# A minibinder against an acylphosphatase-like protein, substitution by substitution

The target was an acylphosphatase-like domain-containing protein from Bacillariophyta.

Target sequence (possibly a single domain of the protein): MGHASAFLVTPRSSTSPPTTSGNTALFLASTDHGDDDFVAKRIIVKGDVQGGYYRSCVLNEAGRFRRLVGTMSPPDDTDTAEIYVEGNSKMVEGFVRWCKRSKVGMSQVVGVEEVRDEEPTGLYDDFYCKTH

Starting binder sequence: QSEEEELREILRYLLAYLKGEVNDNEEVREYAIEYVGINQDDDSKEIVREMSDEELKEFVKYLIMIAKGDEEMLERLEQ

All structures and binding outcomes described here were predicted by computation, and none was measured.

## D70N

In a word, the predicted effect of D70N was neutral. The binder's Asp70, in a loop, lay against Gly105 and Met106 of a target loop. Asparagine, similar in size but uncharged, kept only the Met106 contact. The negative charge seemed dispensable in this arrangement, and the starting design remained the parent.

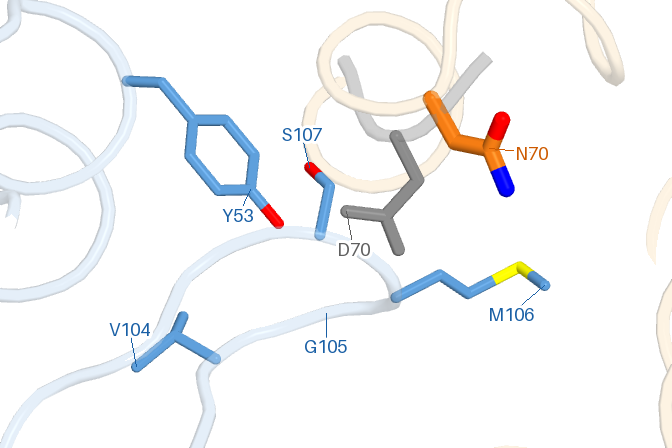
D70N near the target's Gly105, Met106 and Ser107, with the old side chain in gray, the new one in orange and target residues in blue. Here and below, any dashes link polar atoms that lie close in one sampled model; only those that persist from model to model count as bonds in the text.

## I47K and E55D

With I47K and E55D, the modelled complex seemed far more loosely bound. In the parent, Ile47 of helix 3 rested against the target's Arg66, and Glu55 of helix 4 formed a salt bridge with its Arg67. The variant could not be placed reliably on the target. Lysine may have been repelled by Arg66, or the shorter aspartate may have fallen short of Arg67. Neither substitution was kept.

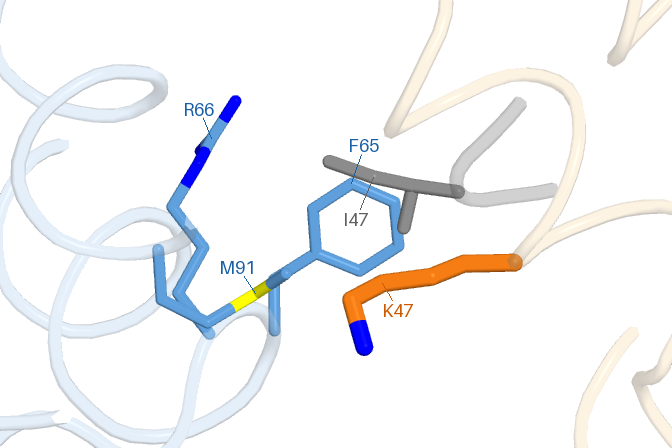
I47K beside the target's Phe65, Arg66 and Met91.

## Q40K and M51H

Set against the parent, the variant with Q40K and M51H was about equal in predicted binding. Gln40, in helix 2, had hydrogen-bonded to the target's Glu61 and, through a backbone bond, to Arg101. Lysine traded these for a salt bridge with Glu61, while His51 preserved the contact that the loop residue Met51 had made with the target's Phe65.

The binder settled differently, bringing Ser44, Ile47 and Val48 onto Phe65 and taking Tyr62 off it. Gains and losses may have cancelled, and the parent was retained.

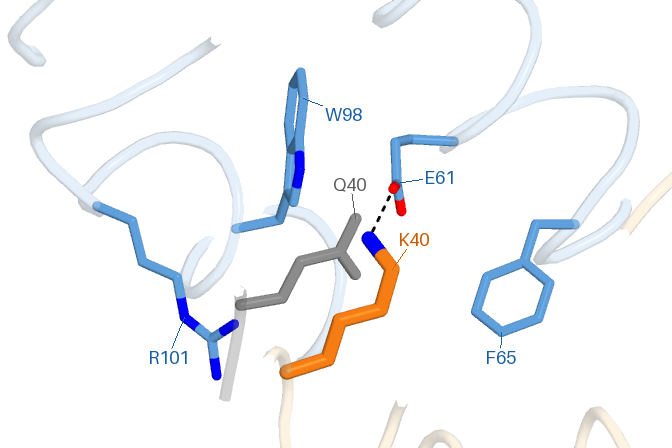
Q40K with the target's Glu61, Phe65, Trp98 and Arg101.

## N39M and Q40K

After N39M and Q40K, the binder was predicted to bind more tightly. Met39 preserved the backbone hydrogen bond from Asn39 to the target's Arg101. Lys40 also kept its backbone bond to Arg101, formed a salt bridge with Glu61 and lay against Phe65. Lysine suits such a site, with a charged tip for the carboxylate and a hydrocarbon stem for the ring.

As the binder repositioned, its Ile38 gained a backbone bond to Arg101, and its Ser44 reached Phe65 and hydrogen-bonded to Arg66. Its Tyr62 left Glu61 and Phe65. The gain could not be assigned to one substitution, and both passed into the new parent.

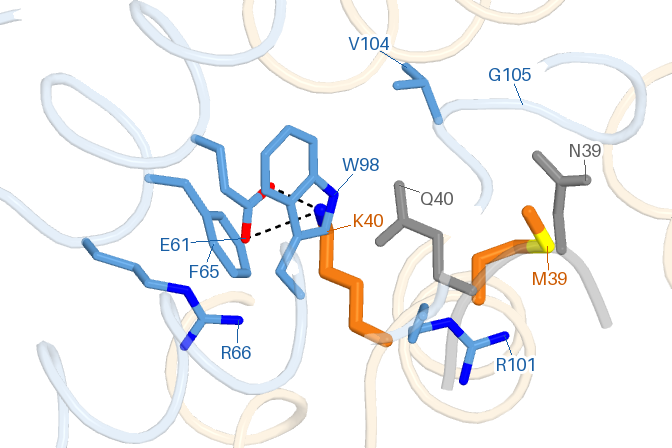
N39M and Q40K among the target's Glu61, Phe65, Arg101 and Gly105.

## K40M and M65V

The binder bearing K40M and M65V was predicted to hold the target far less well than the parent, and no dependable arrangement emerged. Methionine could mimic the stem of Lys40 but not its salt bridge to the target's Glu61. The binder's Met65 had only grazed the target's Tyr53 and Ser56, although a β-branched valine might have unsettled helix 4. Both substitutions were discarded.

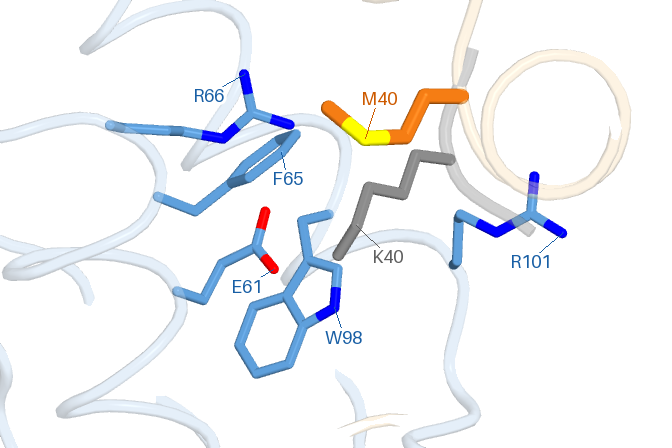
K40M overlaid on the parent's bound position, near the target's Glu61, Phe65 and Arg101.

## F59K and I66M

The predicted effect of F59K with I66M was sharply unfavorable. Both positions lay in helix 4, where Phe59 had met the target's Phe65 and Ile66 had made a backbone hydrogen bond to its Tyr53. The variant's placement was too uncertain to assign contacts. Replacing an aromatic ring with a charged chain was a plausible cause, but I66M may have contributed. The parent stood.

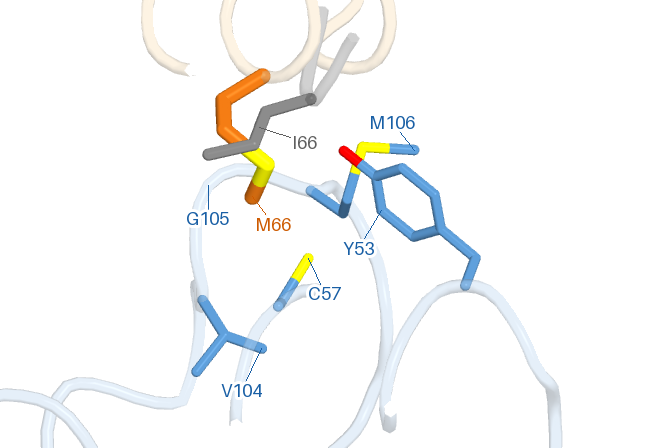
I66M near the target's Tyr53, Cys57 and Met106.

## D70Q

With D70Q, the modelled complex seemed more loosely bound. In this parent, the binder's Asp70 nestled against the target's Gly105, Met106 and Ser107, hydrogen-bonding to the backbone of the latter two and to the serine side chain. Gln70 gave all this up and merely brushed Tyr53. The binder's Leu7 also lost Met106, though its Tyr62 regained Glu61.

Since asparagine had been tolerated, the extra length of glutamine may have mattered more than the lost charge, although that earlier parent lacked these hydrogen bonds. Asp70 was retained.

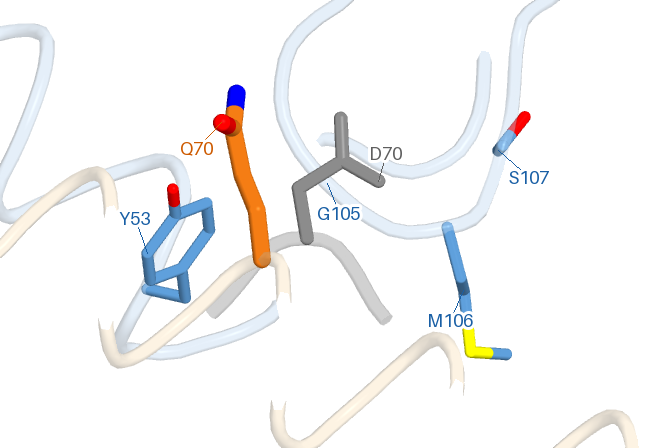
D70Q with the target's Tyr53, Gly105, Met106 and Ser107.

## K40F and M65F

Compared with the parent, the variant with K40F and M65F was inferior in predicted binding. Phe40 kept the backbone bond to the target's Arg101 and lay against Glu61, Trp98 and Arg101, but lost the salt bridge and the Phe65 contact. The new ring at binder position 65 engaged the target's Tyr53 and Ser56 more fully than methionine had.

The binder moved, gaining contacts through Ile47 and Tyr62 but losing others, including the hydrogen bond from its Asp70 to Ser107. Added aromatic surface apparently did not repay the lost polar interactions, and the pair was dropped.

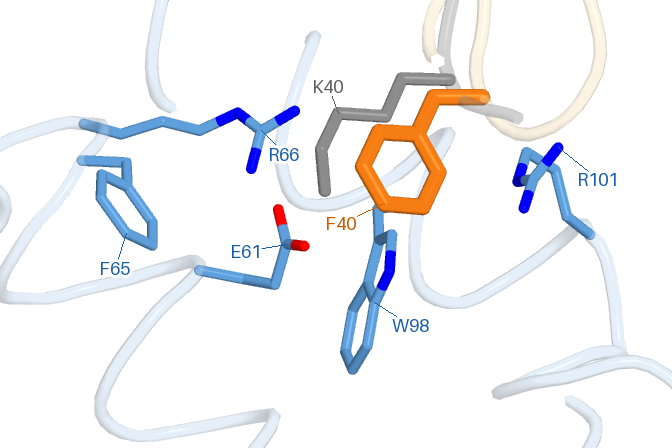
K40F beside the target's Glu61, Phe65, Trp98 and Arg101.

## E71P and R76S

After E71P and R76S, tighter binding was predicted. In helix 5, Glu71 had skimmed the target's Ser107 and Arg76 had leaned on its Met106. Neither replacement touched the target consistently. Glu4 of helix 1 now reached Met106, while Asp70 lost its packing against Ser107.

These contacts did not readily explain the gain. Proline is often well suited to the start of a helix and may have stiffened the junction after Asp70, but it was not tested alone. This variant became the parent.

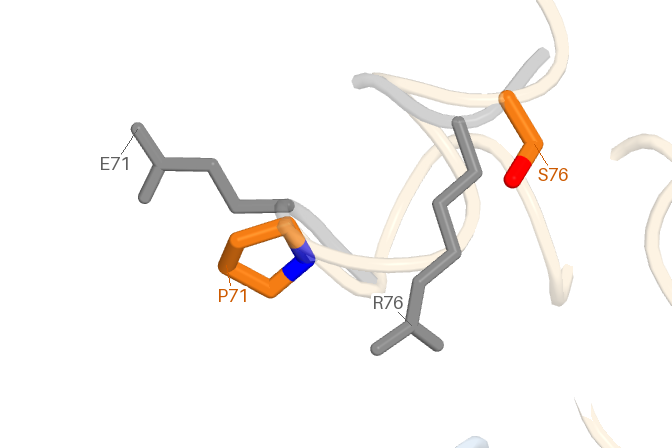
E71P and R76S, with the old binder overlaid on the new bound position and no target residue near enough to draw.

## M39R

The binder bearing M39R was expected to adhere far less well than the parent. Met39 had rested against the target's Gly105, whereas arginine brought a positive charge close to the target's Arg101. The binder was displaced, its Lys40 lost the backbone bond to Arg101, and its Glu4 and Leu7 left Met106. Repulsion was the likely cause, since uncharged asparagine and methionine had both been accommodated here. Met39 stayed.

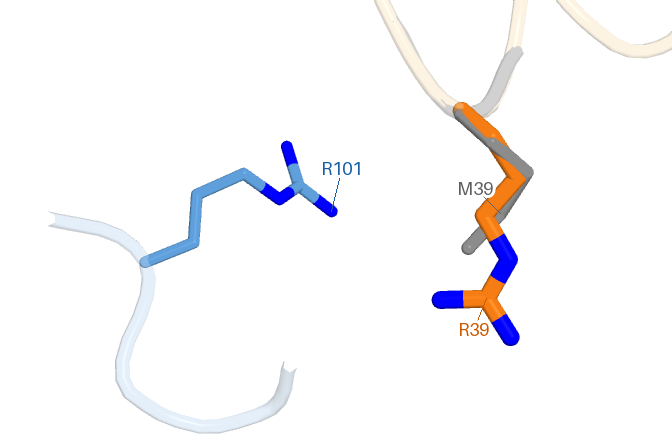
M39R near the target's Arg101, with the old binder overlaid on the new bound position.

## E4R and M51V

Taken together, E4R and M51V were predicted to be strongly detrimental. Arg4 did not sustain the contact between Glu4 and the target's Met106, and the short Val51 scarcely reached Phe65, which both methionine and histidine had contacted.

The binder shifted, losing hydrogen bonds from Lys40 to Arg101, Ser44 to Arg66 and Asp70 to the Met106 backbone. New packing by its Ile47 and Tyr62 evidently did not compensate. Either substitution could have been responsible, and neither was kept.

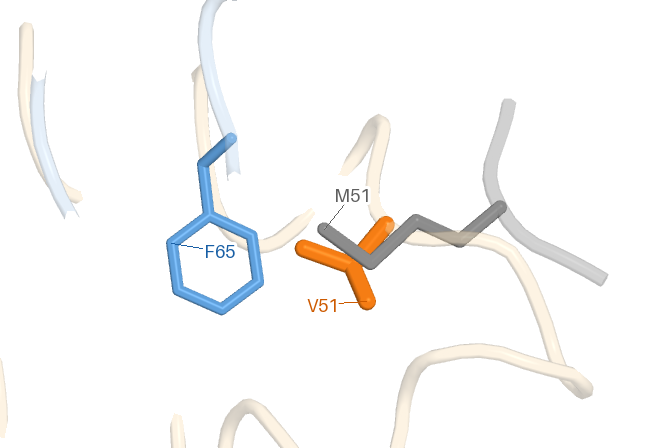
M51V beside the target's Phe65.

## F59M

With F59M, the modelled complex seemed far more loosely bound. Met59 still touched the target's Phe65, as Phe59 had, so the contacts alone did not explain the loss. A flat, rigid ring may fit Phe65, or support the binder's own core, in a way that a flexible chain cannot. Phe59 was retained.

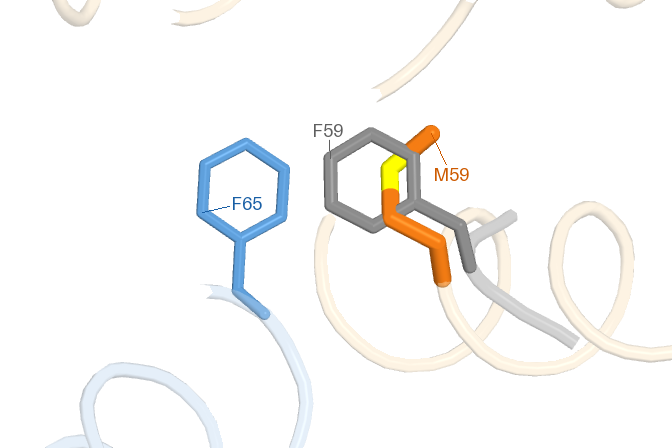
F59M beside the target's Phe65.

## E72K

Set against the parent, the E72K variant was superior in predicted binding. The binder's residue 72, in helix 5, lay against the target's Met106 both before and after, leaving the gain unexplained by contacts. Lysine may have offered a longer hydrocarbon stem to the methionine or eased repulsion in an acidic stretch of the binder. E72K was carried forward.

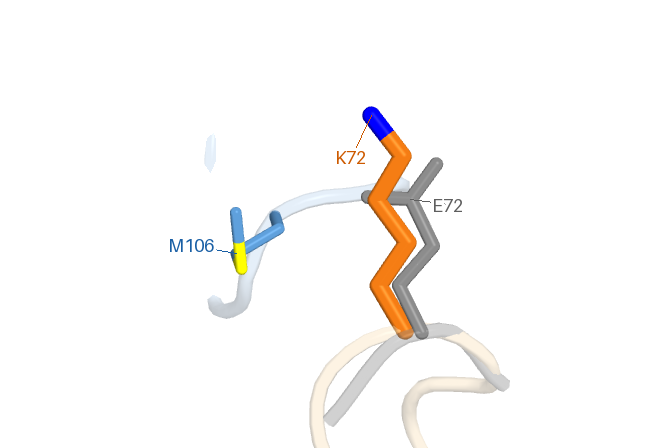
E72K near the target's Met106, with the old binder overlaid on the new bound position.

## E54M and G69N

After E54M and G69N, the binder was predicted to bind much as before. Position 54, in helix 4, made no lasting target contact with either side chain. At the other end of that helix, Asn69 lay against the target's Tyr53, which Gly69 had only grazed.

The binder's Met65 also gained Tyr53 and its Tyr62 regained Glu61, but Glu4 and Leu7 left Met106 and Ser44 lost its bond to Arg66. The exchange appeared even, and the parent was unchanged.

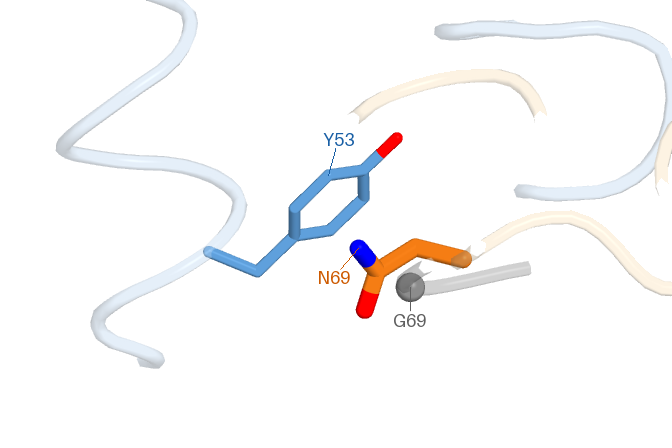
G69N beside the target's Tyr53.

## F59K

The binder bearing F59K alone was predicted to hold the target far less well than the parent. The contact between its Phe59 and the target's Phe65 gave way to a model with no credible placement. Because uncharged methionine had also fared badly, loss of the ring seemed a better explanation than charge alone. The substitution was rejected.

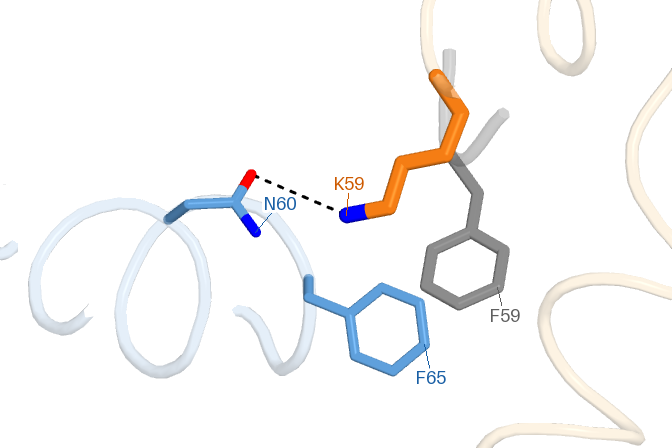
F59K near the target's Asn60 and Phe65.

## E34S and F59K

In brief, E34S with F59K was predicted to be much worse. Neither Glu34 nor Ser34, in helix 2, engaged the target steadily. This variant could be placed, but Lys59 made only glancing contact with the target's Arg64 and Phe65, while the binder's Tyr62 gained Arg64. E34S did not make up for the missing ring, and the pair was discarded.

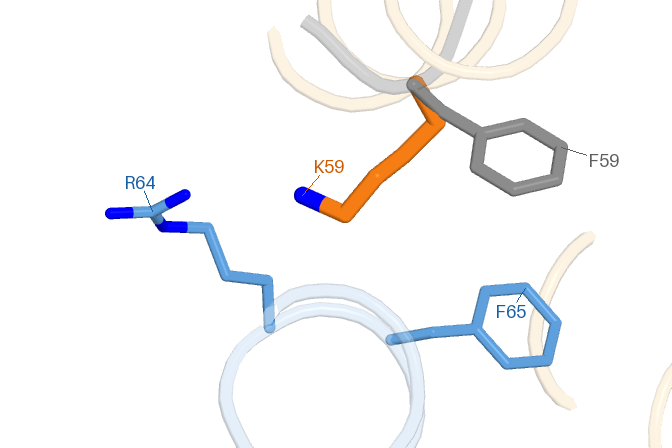
F59K near the target's Arg64 and Phe65.

## I47Y and Y62L

With I47Y and Y62L, the modelled complex seemed far more loosely bound. Each replacement kept its predecessor's partners on the target: Phe65 and Met91 for position 47, and Asn60 for position 62. However, the binder's Val36, Val48 and Met51 all lost Phe65, while its Ile66 and Asp70 gained packing against Tyr53.

The bulkier Tyr47 may have crowded its neighbors off Phe65, or the smaller Leu62 may have altered how helix 4 sat. Neither was adopted.

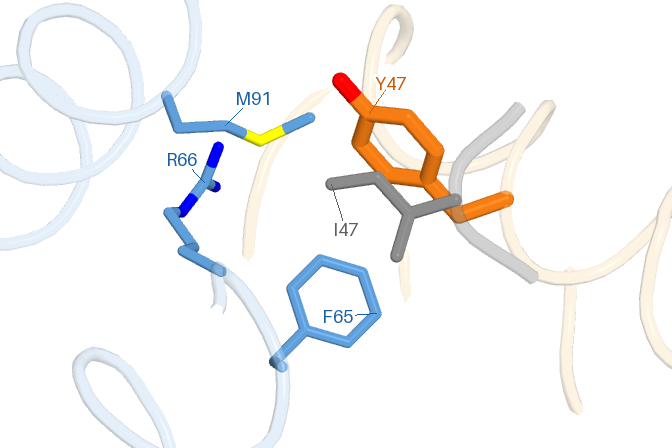
I47Y with the target's Phe65, Arg66 and Met91.

## K19N

Set against the parent, the K19N variant was essentially indistinguishable in predicted binding. Neither lysine nor asparagine at this helix 1 position made persistent contact with the target, consistent with a site outside the interface. The parent was kept.

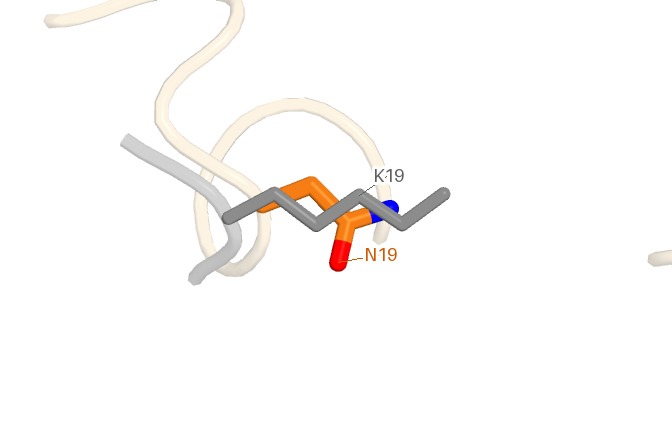
K19N, with no target residue near enough to draw.

## The best design and what the target favored

The best design carried N39M, Q40K, E71P, E72K and R76S. Its predicted binding was far better than that of the starting design, and its interface was modelled with confidence.

Final binder sequence: QSEEEELREILRYLLAYLKGEVNDNEEVREYAIEYVGIMKDDDSKEIVREMSDEELKEFVKYLIMIAKGDPKMLESLEQ

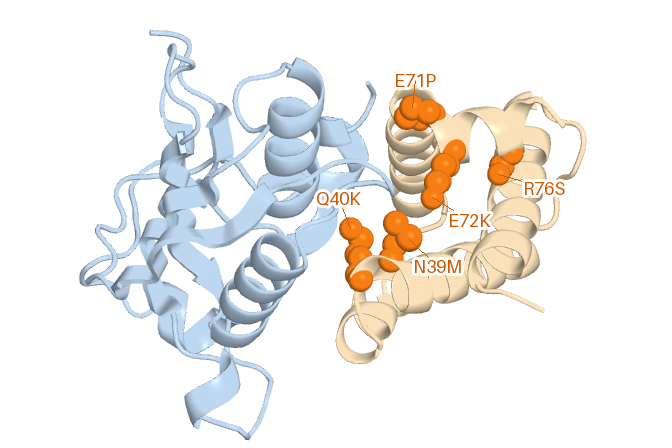
The final complex, with the target in pale blue, the binder in pale orange and the side chains that differ from the start as orange spheres.

The predictions favored a largely nonpolar cradle for the target's Phe65, built from the binder's Val36, Ser44, Ile47, Val48, Met51, Phe59 and the stem of Lys40. The clearest preference was for phenylalanine at position 59, where neither methionine nor lysine served. Lysine or tyrosine at 47 and valine at 51 also fared badly, though only in paired substitutions.

Beside this cradle, the models favored lysine at binder position 40 to pair with the target's Glu61, and an uncharged residue such as methionine at 39. Backbone bonds from the binder's Ile38 and Lys40 held Arg101, its Asp41 paired with Arg97, and its Ser44 bonded to Arg66. Along helix 4, Tyr62 met the target's Asn60 and Ile66 bonded to its Tyr53.

At the target loop from Gly105 to Ser107, the predictions favored a short polar side chain at binder position 70, with aspartate supplying the hydrogen bonds. The binder's Glu4, Leu7, Lys72 and Met73 gathered around Met106. Lysine was preferred to glutamate at 72, and Pro71 and Ser76 were favored as a pair.

The predictions argued against positive charge at position 39 beside Arg101, a longer side chain at 70, and loss of the ring at 59. Variants that gained contact with the target's Tyr53 while giving up interactions elsewhere brought no predicted benefit.